The target is the bacterial addiction module toxin RelE: MKLQYRPAAISDIGKPSDYIADVLKNRSAANRLKSKILAGVSLLGDNPYMGTPLSSRYDGVPEDIRFLVISKQLVFYKVTETGIEVIRVLDGRTDYLVHLFGAEEPE

The starting binder is a nanobody, numbered sequentially along its chain: EVQLVESGGGQVETGGSLRLSCQASGSVSRIASMAWFRQRPGKEREFVATIEIKGGTATYGSSVKGRFTISRDNAKSTVYLQMNSLKPEDTAVYYCYAQDFTDDSWGQGTQVTVSS

Backbone model:
């Protein structure tokens, strides 16, 4: 299946890696995090449904959004007719529904 | 924090069967799904199967579909991988994996060896 990233998802992947490299001065840990995220996402091409539906916990969210957890980063994606669309990559310890849907909060 | 312990690995002949177990402990009520991955010699870790804890929906990698079955016992916080019709290509370290809505956890792995 075809793998595509939304621009926000590309930015999301870079932010924690940039923090580790530039603020914590640990480029090898930054590279490992980015590589782990990209490797996990690459598995979705052959295994589009290996992530967990977001609706398994939250009411009122789209049924077609799934997530995969990689080193505390939640990769939100959809399975489309043409492939996999990565929507966001958000820290699971944050209020990620706000970032994913703006100010919208499910039941 | 979730801790995962795999068991049931071993050596078996081609065409044989094994059943792997993975018991979760710690913050088990928050687990959304559990899965099996494997790493064959010289290869990257690959997806084998996953099961949603709430609904029991299972998804399989193409190389194992029809041969392997993932199942769960929520009362024991345990998932199983029934591996049938084993091939030498199934030789790998099998890892248990769990994710909740914040983090993930990996087991240490159990060796499965399928001899010709």
């Amino acid at each position: 299946m075809k793998l595509q990233y939304r621009p926000a998802a590309i930015s999301d992947i870079g932010k924690p890696s940039d923090y580790i490299a530039d603020v914590l001065k640990n480029r090898s840990a930054a590279n490992r995090l980015k590589s782990k995220i990209l490797a996990g996402v690459s598995l979705l091409g052959d295994n589009p449904y290996m992530g967990t539906p977001l609706s398994s916990r939250y009411d009122g969210v789209p049924e077609d959004i799934r997530f995969l957890v990689i080193s505390k980063q939640l990769v939100f994606y959809k399975v489309t007719e043409t492939g996999i669309e990565v929507i966001r990559v958000l820290d699971g310890r944050t209020d990620y529904l706000v970032h994913l849907f703006g100010a919208e909060e499910p039941e | 924090e979730v801790q995962l312990v795999e068991s049931g690995g071993g050596q078996v002949e081609t065409g044989g069967s094994l059943r792997l177990s993975c018991q979760a402990s710690g913050s088990v009520s928050r687990i959304a799904s559990m899965a099996w991955f494997r790493q064959r010699p010289g290869k990257e870790r690959e997806f084998v199967a996953t099961i949603e804890i709430k609904g029991g929906t299972a998804t399989y990698g193409s190389s194992v579909k029809g041969r392997f079955t993932i199942s769960r016992d929520n009362a024991k916080s345990t998932v199983y991988l029934q591996m049938n019709s084993l091939k030498p290509e199934d030789t790998a370290v099998y890892y248990c994996y769990a994710q909740d809505f914040t983090d993930d956890s990996w087991g240490q792995g159990t060796q499965v060896t399928v001899s010709s």

All structures and mutation effects here come from computational assessment of the interface, and none from experiment.

What happens with T102Y, which puts a large aromatic ring in the binder's CDR3 loop, where Thr102 rests against the target's Gly92 and Arg93? The mutation is predicted to be severely damaging, and the starting design remains the reference, the best design so far. The variant cannot be placed reliably on the target, so its contacts are unknown. A residue lying against glycine is close to the target's backbone, which may leave too little room for a ring.

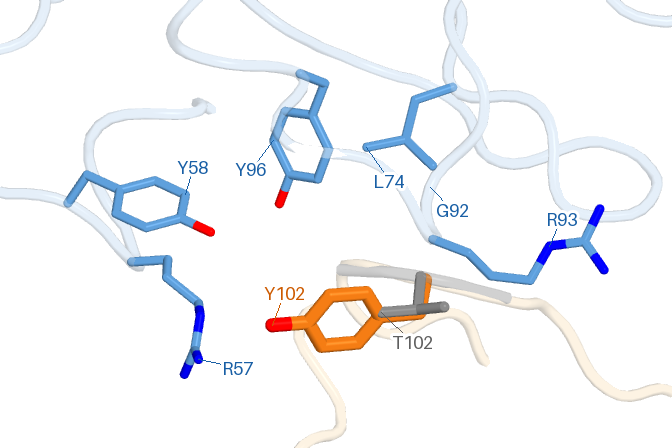
T102Y near the target's Gly92 and Arg93, with the old side chain in gray, the new one in orange and target residues in blue. Each close-up shows one of several predicted models, with close polar atoms joined by dashes; the text counts only contacts that most of the models share.

How does tyrosine fare two positions along, where D104Y replaces a CDR3 aspartate that touches the target's Val69? This variant scores far below the reference and is set aside. No dependable binding geometry emerges. Although a neighbouring valine might seem to invite a more hydrophobic partner, the site may need a short, polar side chain.

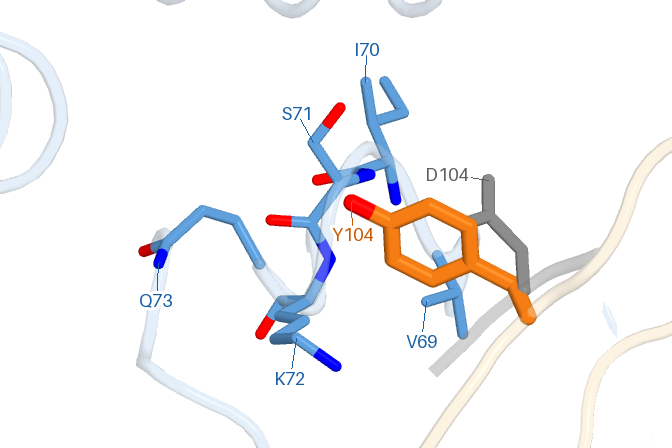
D104Y, overlaid on the reference pose, beside the target's Val69, Ile70, Ser71 and Lys72.

Phe101 in CDR3 lies against the target's Arg57 and Phe67, and its backbone hydrogen bonds to the target's Tyr96. What does adding a hydroxyl through F101Y do? The modelled interface improves, and this variant becomes the reference. Tyr101 keeps those contacts and adds a hydrogen bond to the target's Ser56. Reaching a polar partner without giving up ring packing plausibly explains the gain, at least in this sequence background.

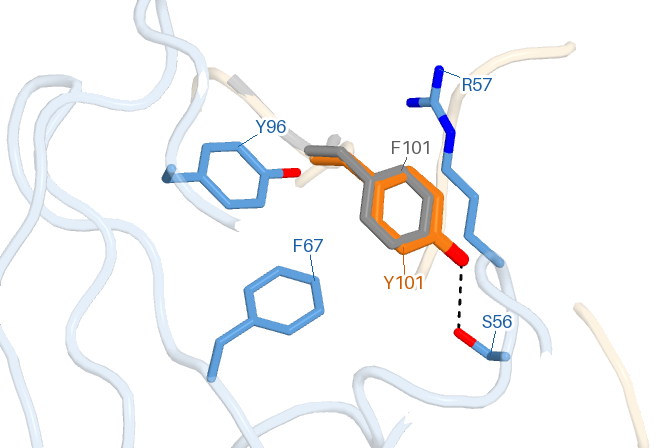
F101Y among the target's Ser56, Arg57, Phe67 and Tyr96.

Can a small hydrophobic residue, introduced by Y101V, stand in for the tyrosine that now meets the target's Ser56, Arg57, Phe67 and Tyr96? Predicted affinity falls sharply, so Tyr101 stays. The modelled complex is too uncertain to supply contacts, but a short, branched valine probably cannot span the surface that a flat ring covers.

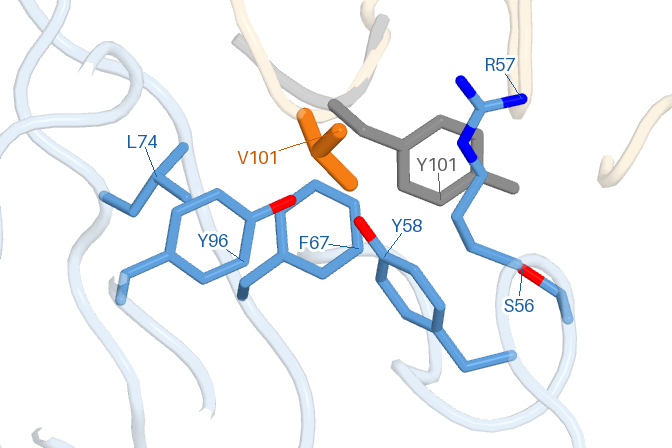
Y101V with the target's Ser56, Arg57, Phe67 and Tyr96.

Asp103 in CDR3 sits against the target's Lys72 and forms a salt bridge with it. What follows when D103N removes the charge but keeps the shape? The mutation is predicted to be tolerated, with no clear change, and the reference retains Asp103. Asn103 still touches Lys72 without the salt bridge, while the binder's Gln99 gains contact with the target's Phe67. Either the charge pair contributes little or the new packing offsets its loss.

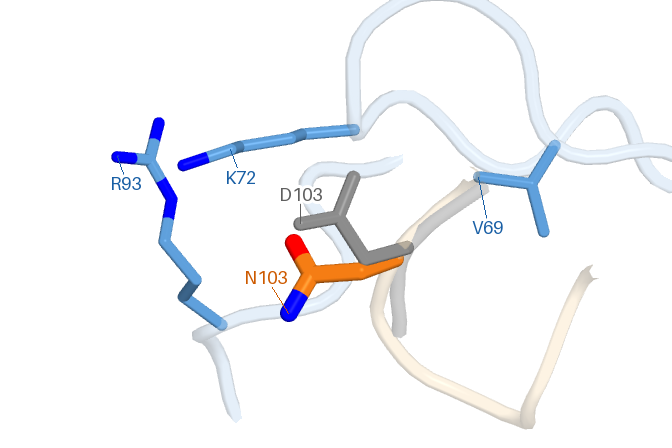
D103N near the target's Val69, Lys72 and Arg93.

Would a ring with no hydroxyl, from D104F, suit the spot where the binder's Asp104 meets the target's Val69? The variant is expected to be a much weaker binder and is dropped. It has no trustworthy docked arrangement. Since phenylalanine and tyrosine fare alike, the trouble more likely lies in bulk or in the loss of aspartate than in the hydroxyl.

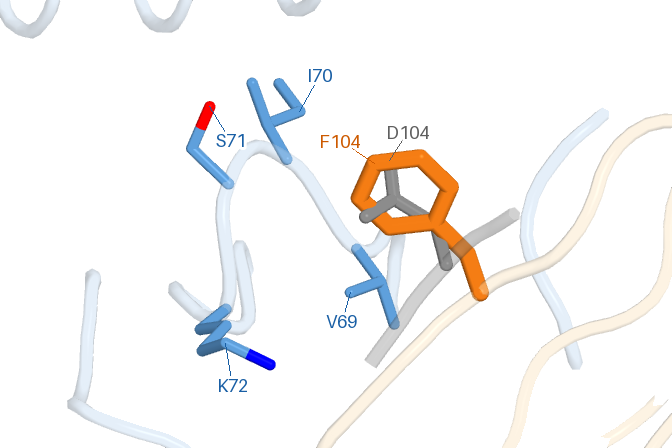
D104F alongside the target's Val69, Ile70, Ser71 and Lys72.

What is the joint effect of R30H, S33A and Y97F? In CDR1, Arg30 has no consistent partner and Ser33 hydrogen bonds to the target's Thr52, while Tyr97 in CDR3 hydrogen bonds to the backbone of the target's Val69. The modelled interface deteriorates greatly, and none of the mutations is kept. The binder's placement becomes uncertain. Removing two hydrogen-bonding hydroxyls is a plausible cause, but the three changes cannot be judged separately.

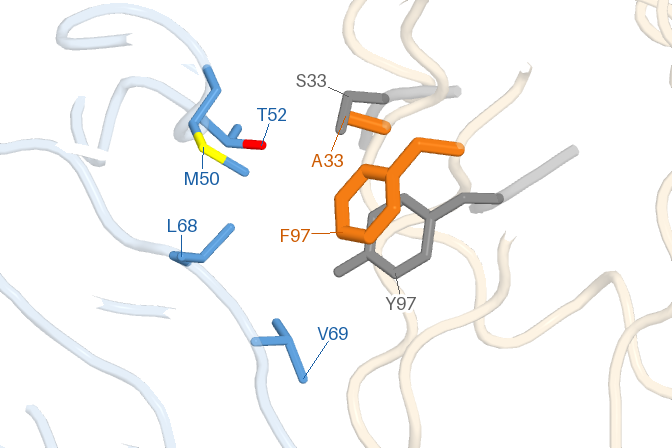
Y97F and S33A with the target's Met50, Thr52, Leu68 and Val69.

How does CDR3 respond to Y101S, D103E and D104W together? Tyr101 contacts the target's Ser56, Arg57, Phe67 and Tyr96, Asp103 pairs with its Lys72, and Asp104 touches its Val69. The combination scores far below the reference, which stands. There is no credible pose to inspect, though shrinking residue 101 and putting a ring at 104 both echo single mutations already predicted to be damaging. Nothing can be concluded about Glu103 alone.

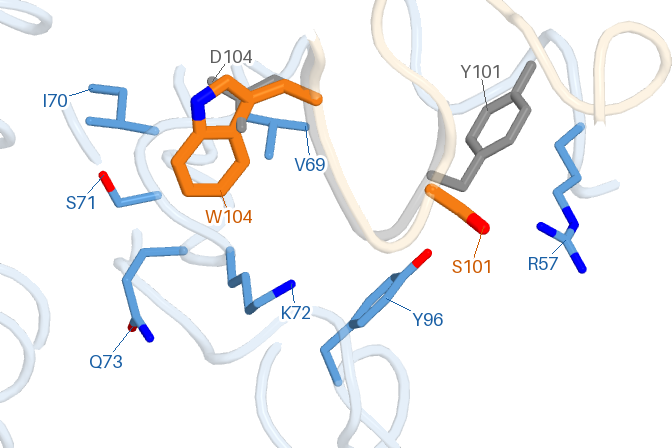
D104W and Y101S, overlaid on the reference pose, near the target's Arg57, Val69, Ser71 and Tyr96.

The binder's Gln99 hydrogen bonds to the target's Thr52 and to the backbone of Phe67 and Val69, and leans on Leu68 and Val69. Next in CDR3, Asp100 grazes Phe67 and Val69, and Tyr101 covers the target's Arg57 and Phe67. What comes of changing all three with Q99G, D100Y and Y101N? Predicted affinity falls steeply, and the reference is unchanged. New contacts cannot be assigned with confidence. Glycine removes a well-connected side chain and may loosen the loop, while asparagine gives up the ring at 101, but any of the three could contribute.

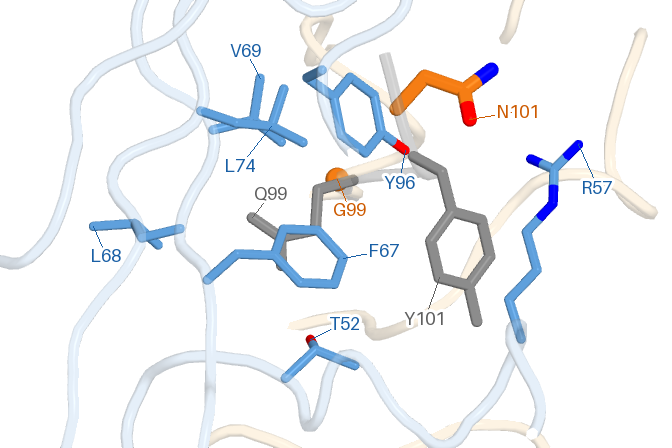
Y101N and Q99G, overlaid on the reference pose, with the target's Thr52, Arg57, Phe67 and Val69.

In CDR2, Thr59 touches the target's Tyr49. Is the more hydrophobic leucine of T59L a match for that aromatic neighbour? The mutation is predicted to be highly damaging, so Thr59 is retained. The variant finds no convincing position on the target, and the one known contact of Thr59 does not explain so large a loss.

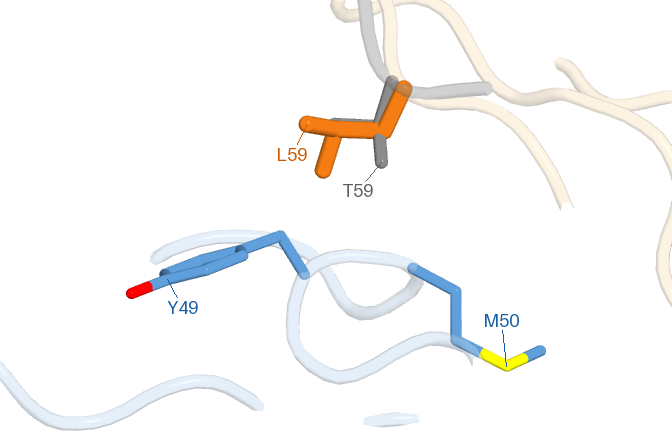
T59L next to the target's Tyr49 and Met50.

What if D104P places a compact, rigid residue where the binder's Asp104 contacts the target's Val69? The modelled interface deteriorates badly, and Asp104 stays. No reliable complex is available to show why. Proline restricts the backbone and lacks an amide hydrogen, so it may distort the loop. Taken with the aromatic replacements, it also suggests that aspartate itself matters here.

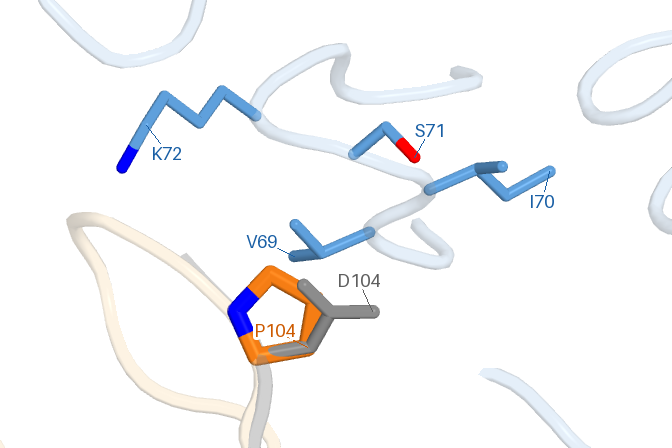
D104P, overlaid on the reference pose, by the target's Val69, Ile70, Ser71 and Lys72.

What results from A32V, T50F and T102P, one mutation in each CDR? Ala32 only brushes the target's Thr52, Thr50 lies against its Met50, and Thr102 against its Gly92. The variant is expected to be a far weaker binder and is not carried forward. Its pose is unresolved. Crowding by the ring at 50 or a proline-induced change in CDR3 could be responsible, and a cost from Val32 cannot be excluded.

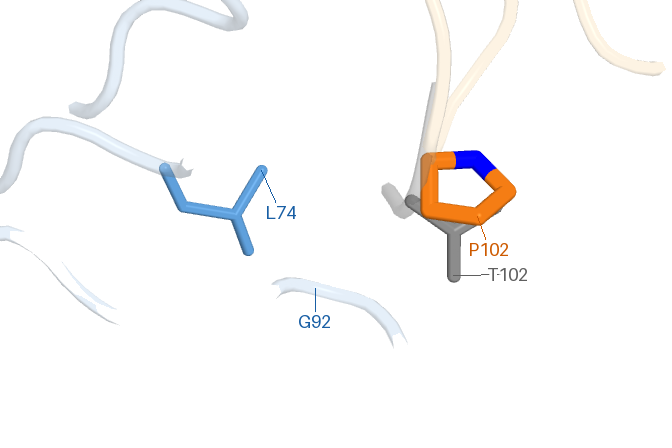
T102P with the target's Leu74 and Gly92.

Tyr97 in CDR3 hydrogen bonds to the backbone of the target's Val69. How does the long, positively charged side chain of Y97R compare? The mutation is predicted to be advantageous and joins Tyr101 in a new reference. Arg97 preserves the bond to Val69. Elsewhere, the binder's Gln99 gains packing against the target's Phe67, and Asp103 gains a hydrogen bond to the backbone of the target's Lys72. Exchanging the rigid ring for a flexible chain may let the rest of the loop settle more closely.

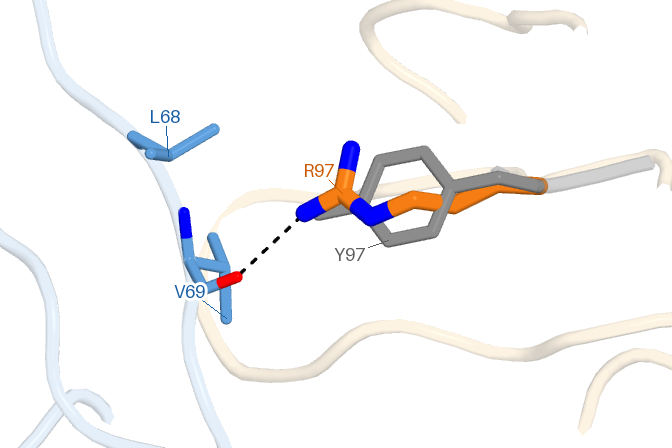
Y97R beside the target's Leu68 and Val69.

Where do T59Y, R97Q and V-for-T replacement T102V together take the design? Beforehand, Thr59 touches the target's Tyr49, Arg97 bonds to its Val69 backbone, and Thr102 meets its Gly92 and Arg93. Predicted affinity rises, and all three mutations enter the reference. Tyr59 spreads across the target's Asn47, Tyr49 and Met50, whereas Gln97 hardly reaches Val69 and Val102 keeps only Gly92. The binder's Glu52 loses a salt bridge to the target's Arg66, and Gln99 loses its packing and backbone hydrogen bond with Phe67. The broad tyrosine ring may outweigh these losses by offering a fit that leucine could not, although no variant isolates its contribution.

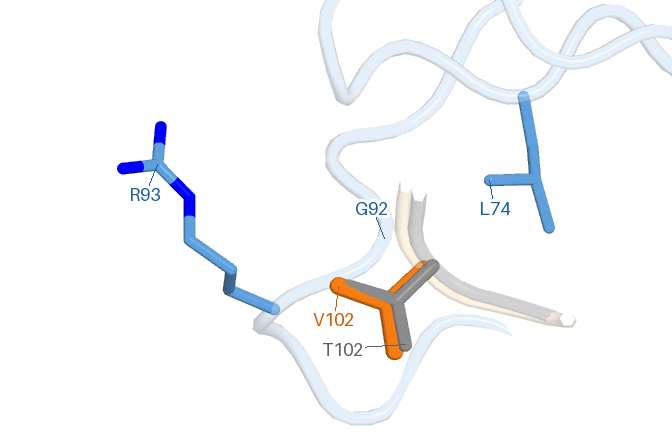
T102V near the target's Leu74, Gly92 and Arg93.

What do three new rings, from A32F, E52Y and Y101H, do to this interface? The binder's Ala32 lightly touches the target's Thr52 and Phe67, Glu52 in CDR2 rests on its Pro53, and Tyr101 engages its Ser56, Arg57, Phe67 and Tyr96. The variant scores below the reference and is discarded. Phe32 contacts the target's Thr52, Arg57, Phe67 and Val69. Tyr52 hydrogen bonds to the target's backbone at Tyr49 and Gly51 and lies along Gly51 to Pro53, and Asp104 picks up the target's Ile70. However, His101 makes only glancing contacts, the binder's Ser33 and Gln99 lose their hydrogen bonds to Thr52, and Val102 leaves Gly92. The added contacts seem to come at the expense of more valuable ones.

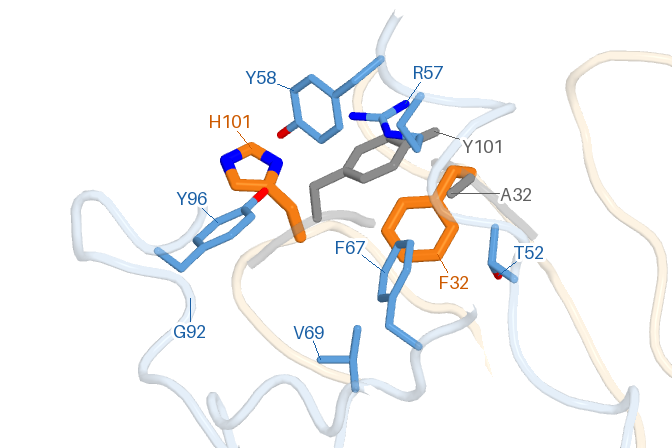
Y101H and A32F among the target's Thr52, Arg57, Phe67, Val69 and Tyr96.

Could a flexible polar side chain, from Y101Q alone, serve the target's Ser56, Arg57, Phe67 and Tyr96 as tyrosine does? Predicted affinity falls, and the reference keeps Tyr101. Gln101 hydrogen bonds to Arg57, retains the backbone bond to Tyr96 and also lies against that residue. The binder's Arg30 backbone and Ala32 gain contacts with Arg57 too. These apparently do not make up for the lost ring packing and Ser56 bond.

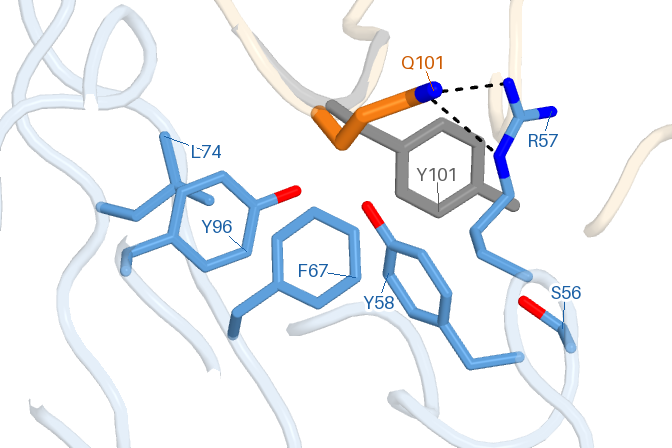
Y101Q with the target's Ser56, Arg57, Phe67 and Tyr96.

The binder's Val102 touches the target's Gly92. What happens when V102E brings a negative charge near the adjacent Arg93? The variant scores about level with the reference, so Val102 remains. Glu102 contacts both Gly92 and Arg93, but no salt bridge appears. The position seems to accept either polar or nonpolar side chains that are slimmer than tyrosine.

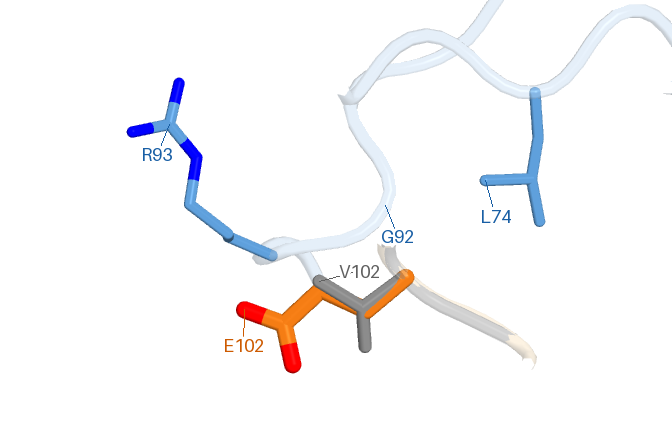
V102E beside the target's Leu74, Gly92 and Arg93.

What is the effect of Y101F in the present reference, where Tyr101 bonds to the target's Ser56 and Tyr96 and lies against its Arg57 and Phe67? The reversal is predicted to be tolerated, with essentially no change, and Tyr101 is kept. Phe101 loses only the Ser56 hydrogen bond. The hydroxyl helped in the starting sequence, so its value appears to depend on context, while the ring is probably the more important feature.

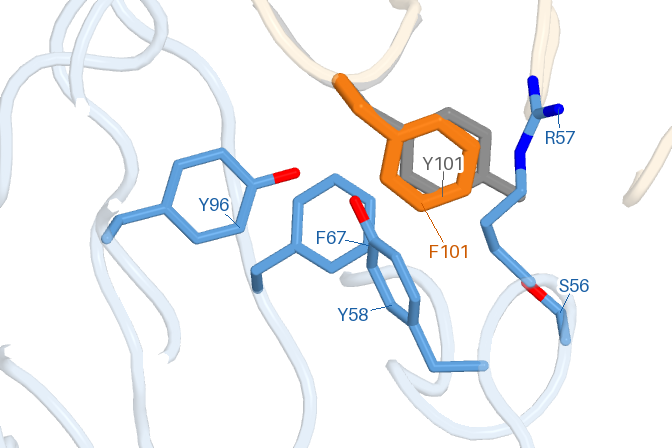
Y101F among the target's Ser56, Arg57, Phe67 and Tyr96.

The best design overall carries T59Y, Y97Q, F101Y and T102V, has a confidently modelled interface, and is expected to be a much stronger binder than the start: EVQLVESGGGQVETGGSLRLSCQASGSVSRIASMAWFRQRPGKEREFVATIEIKGGTAYYGSSVKGRFTISRDNAKSTVYLQMNSLKPEDTAVYYCQAQDYVDDSWGQGTQVTVSS

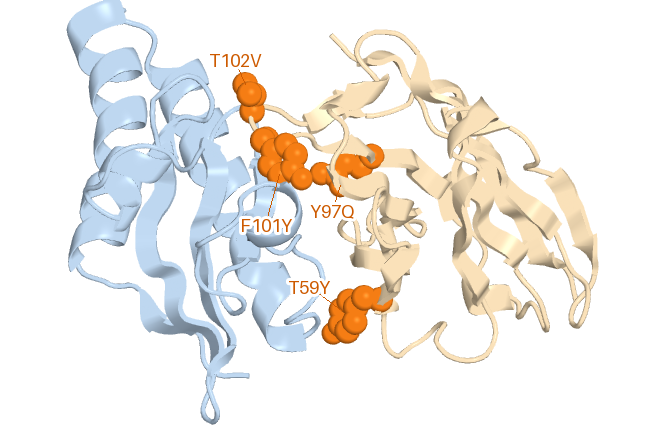
The whole final complex, with the target in pale blue, the binder in pale orange and side chains that differ from the start as orange spheres.

The predictions favor a binder whose CDR3 holds the target around Val69, Phe67 and Arg57. Binder position 101 does best with tyrosine or phenylalanine, whose rings cover Arg57 and Phe67. Position 104 favors aspartate, which in the final model touches Val69 and hydrogen bonds to the backbone of the target's Ser71. The binder's Ser33 and Gln99 both hydrogen bond to the target's Thr52, and Gln99 also to its Val69 backbone. These polar residues look worth keeping, although they were changed only in combinations.

A second patch centres on the target's Met50, which is surrounded by the binder's framework residues Phe37 and Phe47 and by Thr50 and Tyr59 of CDR2, with Glu52 nearby on the target's Pro53. Tyrosine is the favored residue at 59, with the caveat that it arrived alongside other mutations. There is more latitude at binder position 97, where arginine and glutamine both appear in improved designs, at 102, which accommodates threonine, valine or glutamate, and at 103, where asparagine can replace aspartate.

The predictions argue against aromatic rings or proline at 104, tyrosine at 102, leucine at 59, and non-aromatic residues such as valine or glutamine at 101. They also disfavor adding bulky contacts when the ring packing at 101 and the hydrogen bonds to the target's Thr52 are lost in exchange.